# Fitting a minibinder to a cupin barrel

The surface this binder covers combines an exposed β-strand edge, nonpolar side chains and several proline-rich loops. It belongs to a bacterial cupin 2 conserved barrel domain-containing protein. The 93-residue binder starts with its fourth helix against the loops and a strand near its C-terminus paired with the target's edge.

Target sequence, possibly one domain of the protein: MSAHMSVFAPRTYKKGHRHGPGRAILIPKGEGYSLMWKEGEEKVVVRWQEGSMFVPPNRWFHQHFNVGAEPARYLAIHPPIQLNGYTEKVVNKNDQVEYVDEDPSIRAMFESELGQRGLKTLMPDEVYTDPDFAWR

Starting binder: QLEKYIDQLFDKSKDFLKDPEISKDEKSALMNVLDKLLGGASEDEMHDALKDFLSKIMSSGKAGKYMDMIMLLIYVLQIVGLNKPINVNVNRR

Here is the predicted structure of the unmutated complex.
Amino acid sequence: MSAHMSVFAPRTYKKGHRHGPGRAILIPKGEGYSLMWKEGEEKVVVRWQEGSMFVPPNRWFHQHFNVGAEPARYLAIHPPIQLNGYTEKVVNKNDQVEYVDEDPSIRAMFESELGQRGLKTLMPDEVYTDPDFAWR
Amino acid sequence: QLEKYIDQLFDKSKDFLKDPEISKDEKSALMNVLDKLLGGASEDEMHDALKDFLSKIMSSGKAGKYMDMIMLLIYVLQIVGLNKPINVNVNRR
């Protein structure tokens, strides 16, 4: 088993991606939601908060959204490499959705969720216009 | 490869089932998941059993000790056909 802790900046969201089975995510701090979907199908909304655990299905896309005013933390747990050939890097570009290529409803929902909380997005404008955008 | 992973899962489960700090409810919940796995149960049955087990072990604070077993369990269930999101929110009162 391998584990990876990430700090999740407030009022931002990460790119969507998919991978093989056996990953779980725990939320030690924060609140938000994730979208999970099979390619070509309706997106399932999974809401999370401090103390939540969630498991994306095998090879479903999933995407995580921090709608809080404060940073969130999430802990990704995945099987050891010898169990399923785990890699931390996207090998196939079809397994990651770039911000410029995502369904426009994804941004629209995020901004709506923030607006309901009296917050504005902290996503840089360039994420939606630069196909090579990468977080620093 | 699946048969090898199921054997590893049962080996790891023995330590869990023998642990006096693990409650009868938690042990029963794990046994129920293993029964569904072995019996070729439906996706919904596997999902409900796994969610129940995860809820119990997260609430008791023992998940860290058995995280390797838990992750192998999730992996095996997803390989055999579990294809639904799982979301567990622990009440902390």

All structures and binding effects here are computed, not measured. Each round tests a pair of substitutions on the incumbent, the best design so far. Residues belong to the binder unless marked as the target's.

## Round 1: Y5→F and M58→K

Y5, in the first helix, rests on target L83 and hydrogen-bonds to its backbone. M58, in the third, lies against target L26 and M53. With Y5→F and M58→K, is predicted binding increased, decreased or unchanged?

Result: Decreased. F5 only grazes target I81. K58 keeps target M53 and bonds to the target G51 backbone, but leaves L26. A charge may suit this nonpolar patch poorly, though either substitution could be responsible.

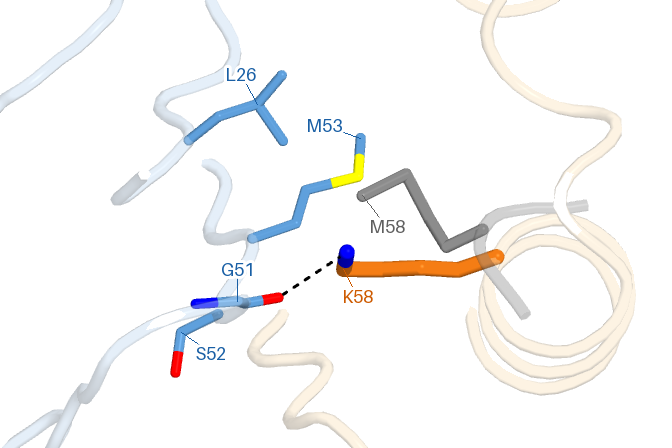
M58→K near target L26, G51 and M53, with the old side chain gray, the new one orange and target residues blue. In every panel, a dashed line is a polar contact in that particular model; the text counts only contacts that most of the models share.

## Round 2: Y5→G and M58→L

The same two residues change, at target L83 and the target L26/M53 patch. Would swapping the incumbent for this variant improve predicted binding?

Result: No, it's a lateral change. G5 makes no lasting contact, L58 keeps only target M53, and Y75 picks up target L83. The tyrosine at 5 seems dispensable, which casts more suspicion on the lysine in round 1.

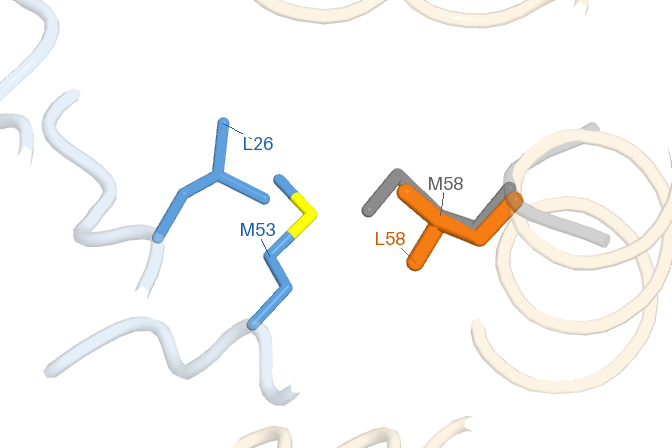
M58→L beside target L26 and M53.

## Round 3: N87→L and R92→I

N87, in the strand, touches target V46 and hydrogen-bonds to the target R47 backbone. R92, in the tail, brushes target E50. Do N87→L and R92→I raise predicted binding?

Result: They do, and both enter the incumbent. L87 gives up the hydrogen bond but stays on target V46, while I92 skims target G51. V90 gains a backbone bond to that glycine, extending the strand pairing. Leucine plausibly suits the nonpolar valine better than an amide does, but the credit belongs to the pair.

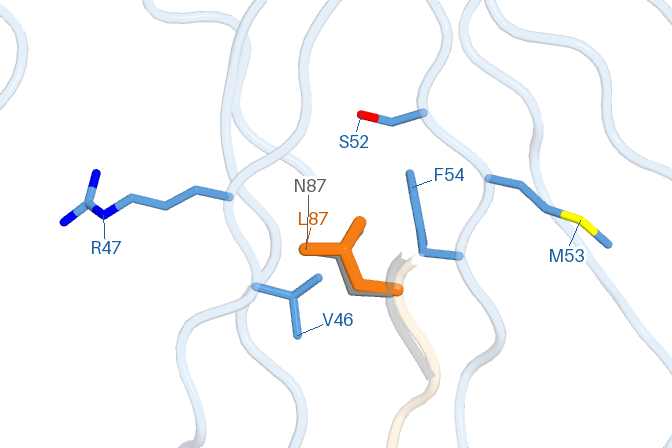
N87→L among target V46, R47 and F54.

## Round 4: L87→F and V88→I

L87 sits on target V46, and V88 pairs backbone to backbone with target M53. If you tried L87→F with V88→I, what would you expect of binding?

Result: A predicted decline. F87 spreads over target V46, R47, W48 and S52, and I88 adds side-chain contact with target M53. The extra bulk may crowd the paired strands, so touching more need not mean fitting better.

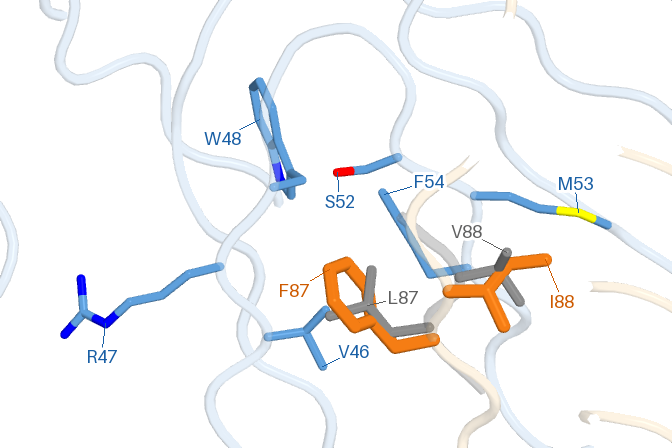
L87→F and V88→I against target V46, W48, S52 and M53.

## Round 5: K84→M and L87→Q

K84, in the loop before the strand, scarcely reaches target P57, while L87 covers target V46. Do these substitutions leave predicted binding increased, decreased or unchanged?

Result: Sharply decreased. M84 stays peripheral. Q87 touches target V46 and F54 and restores the bond to the target R47 backbone. The cost may come from a polar group in a nonpolar spot, the lost charge at 84, or both.

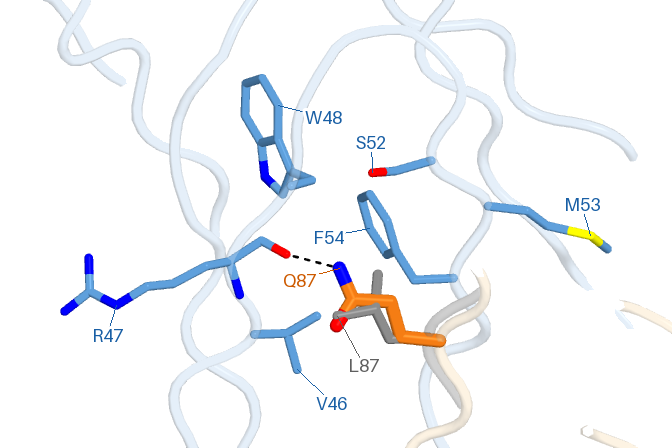
L87→Q near target V46, R47 and F54.

## Round 6: Y5→L and G64→D

Y5 now rests on target L83 and bonds to the target N84 backbone. G64, in the fourth helix, has no stable contact. Would the Y5→L, G64→D variant be a predicted improvement on the incumbent?

Result: No, it comes out about level. L5 keeps target L83 and D64 stays clear of the target. Again, a hydrogen bond from position 5 appears to matter little.

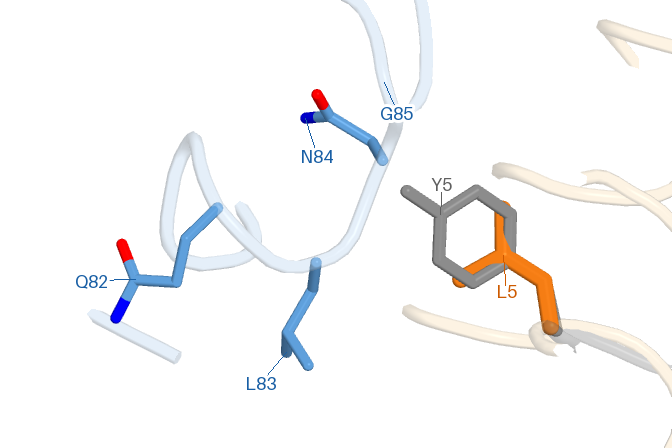
Y5→L beside target L83 and N84.

## Round 7: Y5→D and L54→K

Y5 contacts target L83 and N84, and L54, in the third helix, lightly touches target M53. Does adding these two charges raise predicted binding?

Result: It doesn't; it lowers it greatly, and the binder cannot be placed reliably. Since position 5 has accepted even glycine, K54 is the likelier cause, perhaps disturbing nonpolar packing within the binder or against the target.

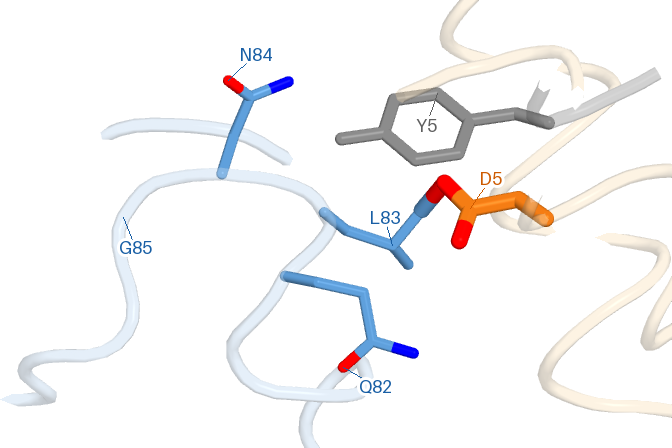
Y5→D with target residues Q82 to G85.

## Round 8: M71→A and K84→R

M71, in the fourth helix, presses on target R23, A24 and I77. K84 just reaches target P57. What would you anticipate for binding with M71→A and K84→R?

Result: A predicted improvement, and both are carried forward. A71 meets target H78, while R84 remains marginal. Elsewhere, D68 bonds to target S2, I74 gains target G22 and Y75 gains target P79, although M67 leaves target M1 and N83 packs less on target W60. The small alanine may let the helix settle closer, but its effect is not separated from the arginine's.

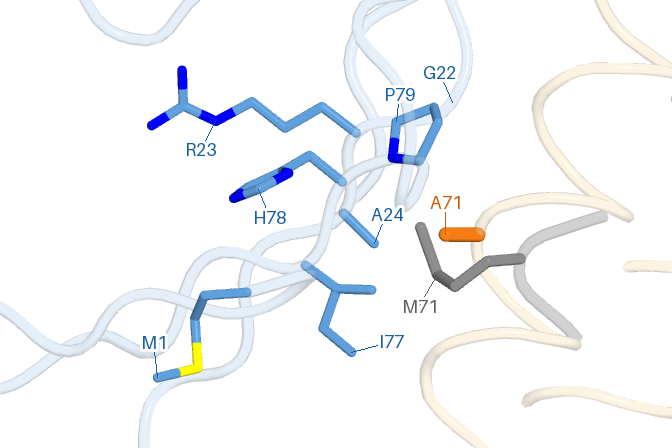
M71→A facing target R23, A24, I77 and H78.

## Round 9: Y5→F and L87→F

Y5 leans on target L83, and L87 on target V46. With phenylalanine at both, is predicted binding increased, decreased or unchanged?

Result: Decreased. F5 keeps its contact, F87 again extends to target R47, W48 and S52, and P85 loses target V44. The echo of round 4 suggests that a ring at 87 is too large.

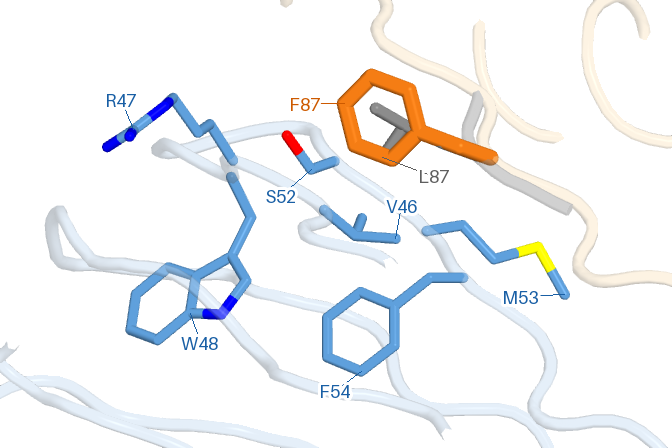
L87→F among target V46, R47, W48 and S52.

## Round 10: Y5→I and I86→F

Y5 touches target L83. I86, in the strand, meets target V55 through both backbone and side chain. Would this variant beat the incumbent in predicted binding?

Result: No, it's a setback. Both new residues keep the old partners, so the contacts offer no explanation. One possibility is that the strand favors β-branched isoleucine over a bulky ring.

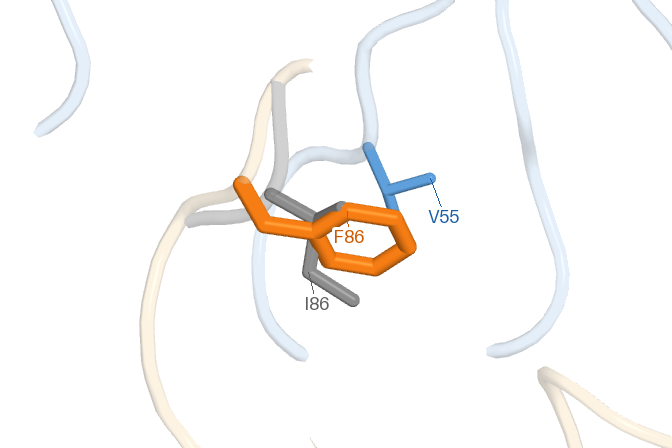
I86→F beside target V55.

## Round 11: I74→L and R84→W

I74, in the fourth helix, lies on target G22 and V55, and R84 grazes target V55 and P57. Do I74→L and R84→W raise predicted binding?

Result: They don't; they lower it substantially. L74 loses target G22, and W84 adds no real packing. N83 trades its hydrogen bond to target W60 for contacts with target P57 and N58. Either the changed helix fit or the shifted loop could account for the drop.

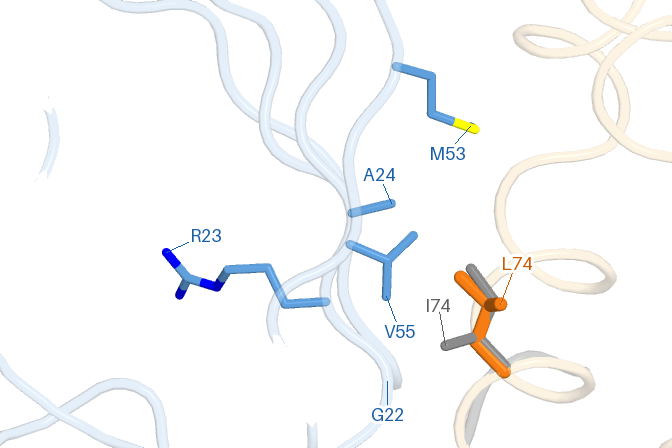
I74→L near target G22 and V55.

## Round 12: I86→V and N89→Y

I86 packs against target V55, and farther along the strand N89 hydrogen-bonds to target S52. If you tried I86→V with N89→Y, how would you expect binding to respond?

Result: With a predicted decline. V86 keeps its contacts, Y89 lies on target Q49 and S52 without the hydrogen bond, and P85 loses target V44. The missing bond or the smaller side chain at 86 may be the cost.

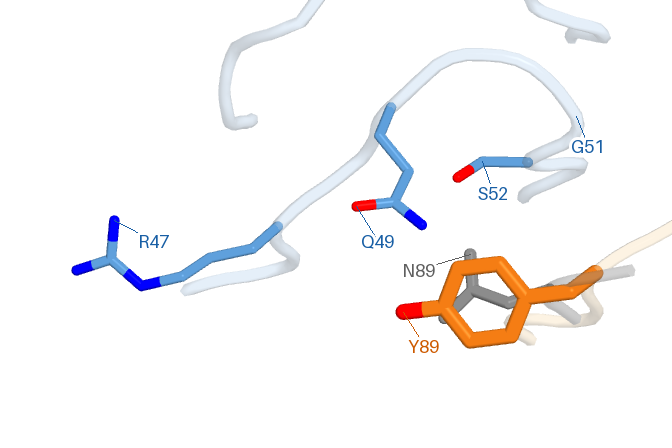
N89→Y beside target Q49 and S52.

## Round 13: Y75→H and R84→W

Y75, in the fourth helix, covers target P21, P79 and L83, while R84 sits at the fringe by target V55 and P57. Is predicted binding increased, decreased or unchanged by this pair?

Result: Greatly decreased. H75 bonds to the target P21 backbone but leaves target L83. W84 now reaches target V44 and W60, while P85 loses V44 and I79 loses target P21. Tryptophan at 84 has twice accompanied a steep fall, and it may unsettle the loop.

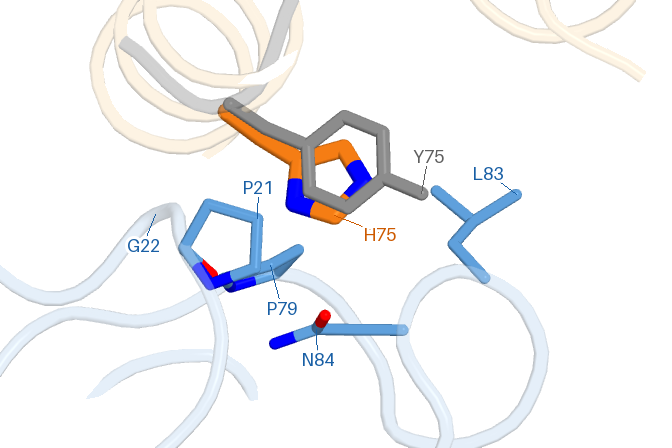
Y75→H among target P21, G22, P79 and L83.

## Round 14: Q8→I and I92→T

Q8, in the first helix, has no lasting contact, and I92 now rests on target Q49. Would Q8→I with I92→T improve on the incumbent's predicted binding?

Result: No, it's a sideways move. I8 brushes target L83 and T92 brushes target E50. Both positions look peripheral, which hints that L87 drove the gain in round 3.

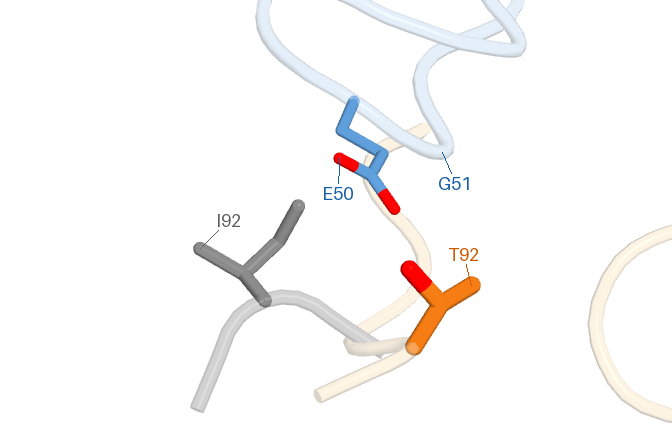
I92→T near target E50 and G51, with the old binder laid onto the new pose.

## Round 15: P85→K and L87→K

P85, just before the strand, nestles among target M36, V44, P57 and W60. L87 covers target V46. Do lysines at both positions raise predicted binding?

Result: They don't; it falls steeply, and no dependable pose emerges. Burying charges against these nonpolar residues is probably costly, and losing proline may also loosen the loop.

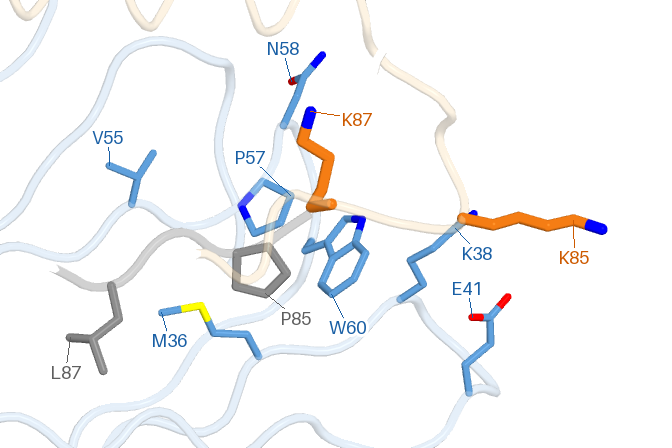
P85→K and L87→K near target M36, P57 and W60, with the variant laid onto the earlier design's pose.

## Round 16: N83→R and R84→Y

In the loop, N83 hydrogen-bonds to target W60, and R84 skims target V55 and P57. What outcome for binding would you anticipate from N83→R with R84→Y?

Result: A large predicted decline. Neither new residue does more than graze the target, the bond to target W60 disappears, and P85 loses target V44. That bond may matter, and so may the positive charge at 84.

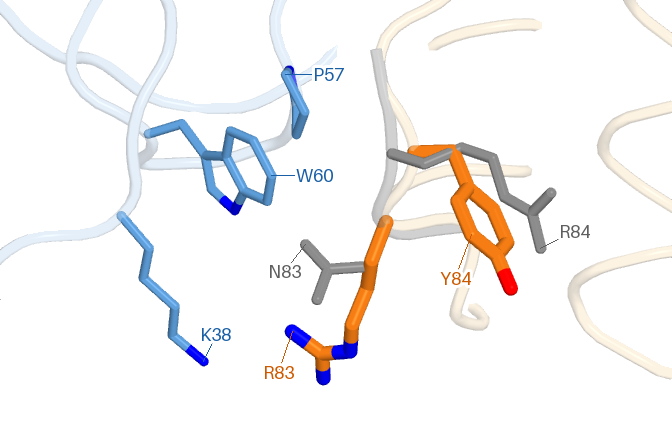
N83→R and R84→Y near target K38, P57 and W60.

## Round 17: M67→W and Y75→V

In the fourth helix, M67 touches target A3 and I77, and Y75 spans target P21, P79 and L83. With these substitutions, is predicted binding increased, decreased or unchanged?

Result: Decreased. W67 reaches target M1, L26, M53 and I77, and V75 keeps both prolines. However, D68 loses target S2, A71 loses target H78 and I79 loses target P21. The large ring may prop the helix away, or valine may suit a helix poorly.

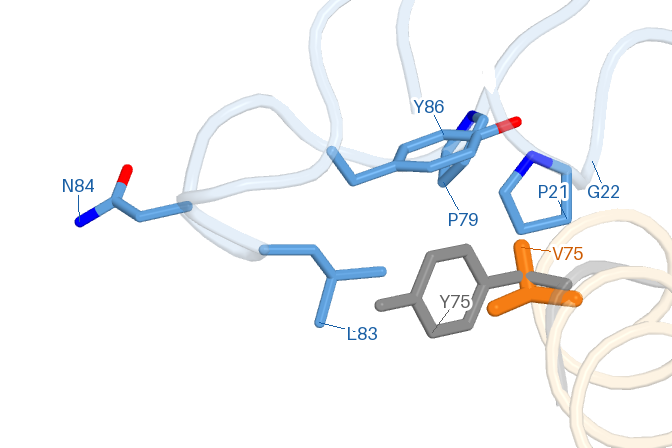
Y75→V facing target P21, P79 and L83.

## Round 18: Y5→D and D68→Q

Y5 rests on target L83, and D68, in the fourth helix, hydrogen-bonds to target S2. Would swapping in this variant improve predicted binding?

Result: No, it is about even. D5 only grazes target L83, Q68 trades the bond for contact with target P80, and A71 gains target P79. Aspartate at 5 seems tolerable, strengthening the case against K54 in round 7.

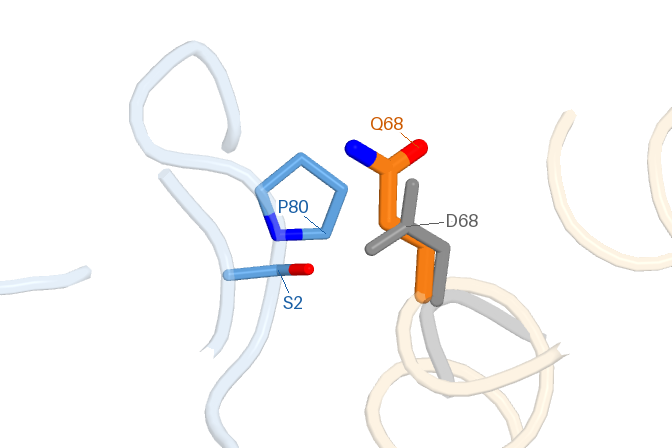
D68→Q near target S2 and P80.

## Round 19: M67→S and Y75→M

M67 lies against target A3 and I77, and Y75 against target P21, P79 and L83. Do M67→S and Y75→M raise predicted binding?

Result: They do, and both are kept. S67 holds on to target I77 and hydrogen-bonds to target S2, while M75 covers both prolines. A71 gains target P79, and N83 packs on target W60 again. A small polar residue and a flexible nonpolar one plausibly seat the helix better, though neither is tested alone.

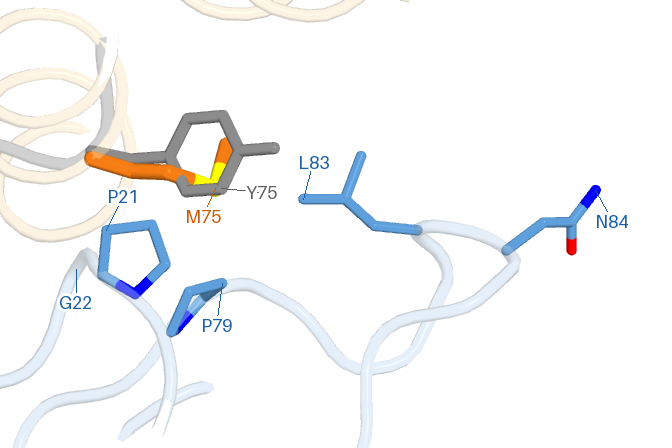
Y75→M among target P21, G22 and P79.

## The best design

The round 19 variant is the best overall, with a confidently modelled interface and predicted binding far better than at the start. It carries M67→S, M71→A, Y75→M, K84→R, N87→L and R92→I.

Final binder: QLEKYIDQLFDKSKDFLKDPEISKDEKSALMNVLDKLLGGASEDEMHDALKDFLSKIMSSGKAGKYSDMIALLIMVLQIVGLNRPILVNVNIR

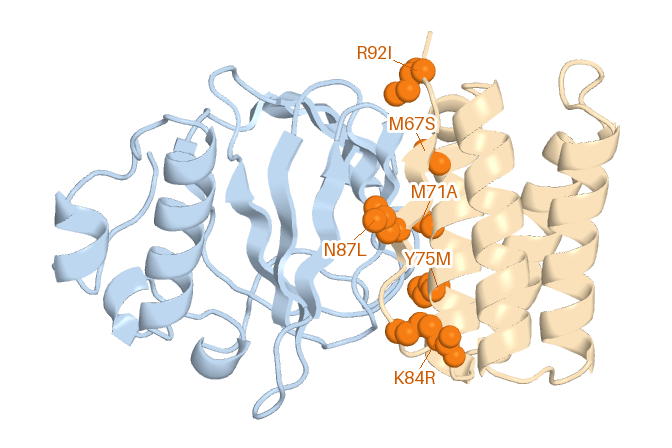
The final complex, with the target pale blue, the binder pale orange and side chains that differ from the start as orange spheres.

## What this target wants

Because substitutions come in pairs, preferences at single positions are inferences. The predictions favor a strand whose backbone pairs with target V55, M53 and G51 through I86, V88 and V90. They favor mid-sized nonpolar side chains at 86 and 87, over target V55 and V46, with N89 bonding to target S52. Just before the strand, P85 fills the nonpolar pocket by target W60, and N83 bonds to that tryptophan.

In the fourth helix, the predictions favor small residues at 67 and 71 and nonpolar ones at 74, 75 and 79, facing target V55, P21 and P79. Q78, never varied, bonds to the backbone of target G22 and P56. Positions 54 and 58 appear best kept nonpolar against target M53.

Lysine or arginine is favored at 84: every uncharged replacement accompanies a large predicted loss, which its sparse contacts do not explain. Positions 5, 8, 64, 68 and 92 look more forgiving. The predictions argue against aromatic rings at 86, 87 and 89, tryptophan at 67, and lysine at 54, 58, 85 or 87.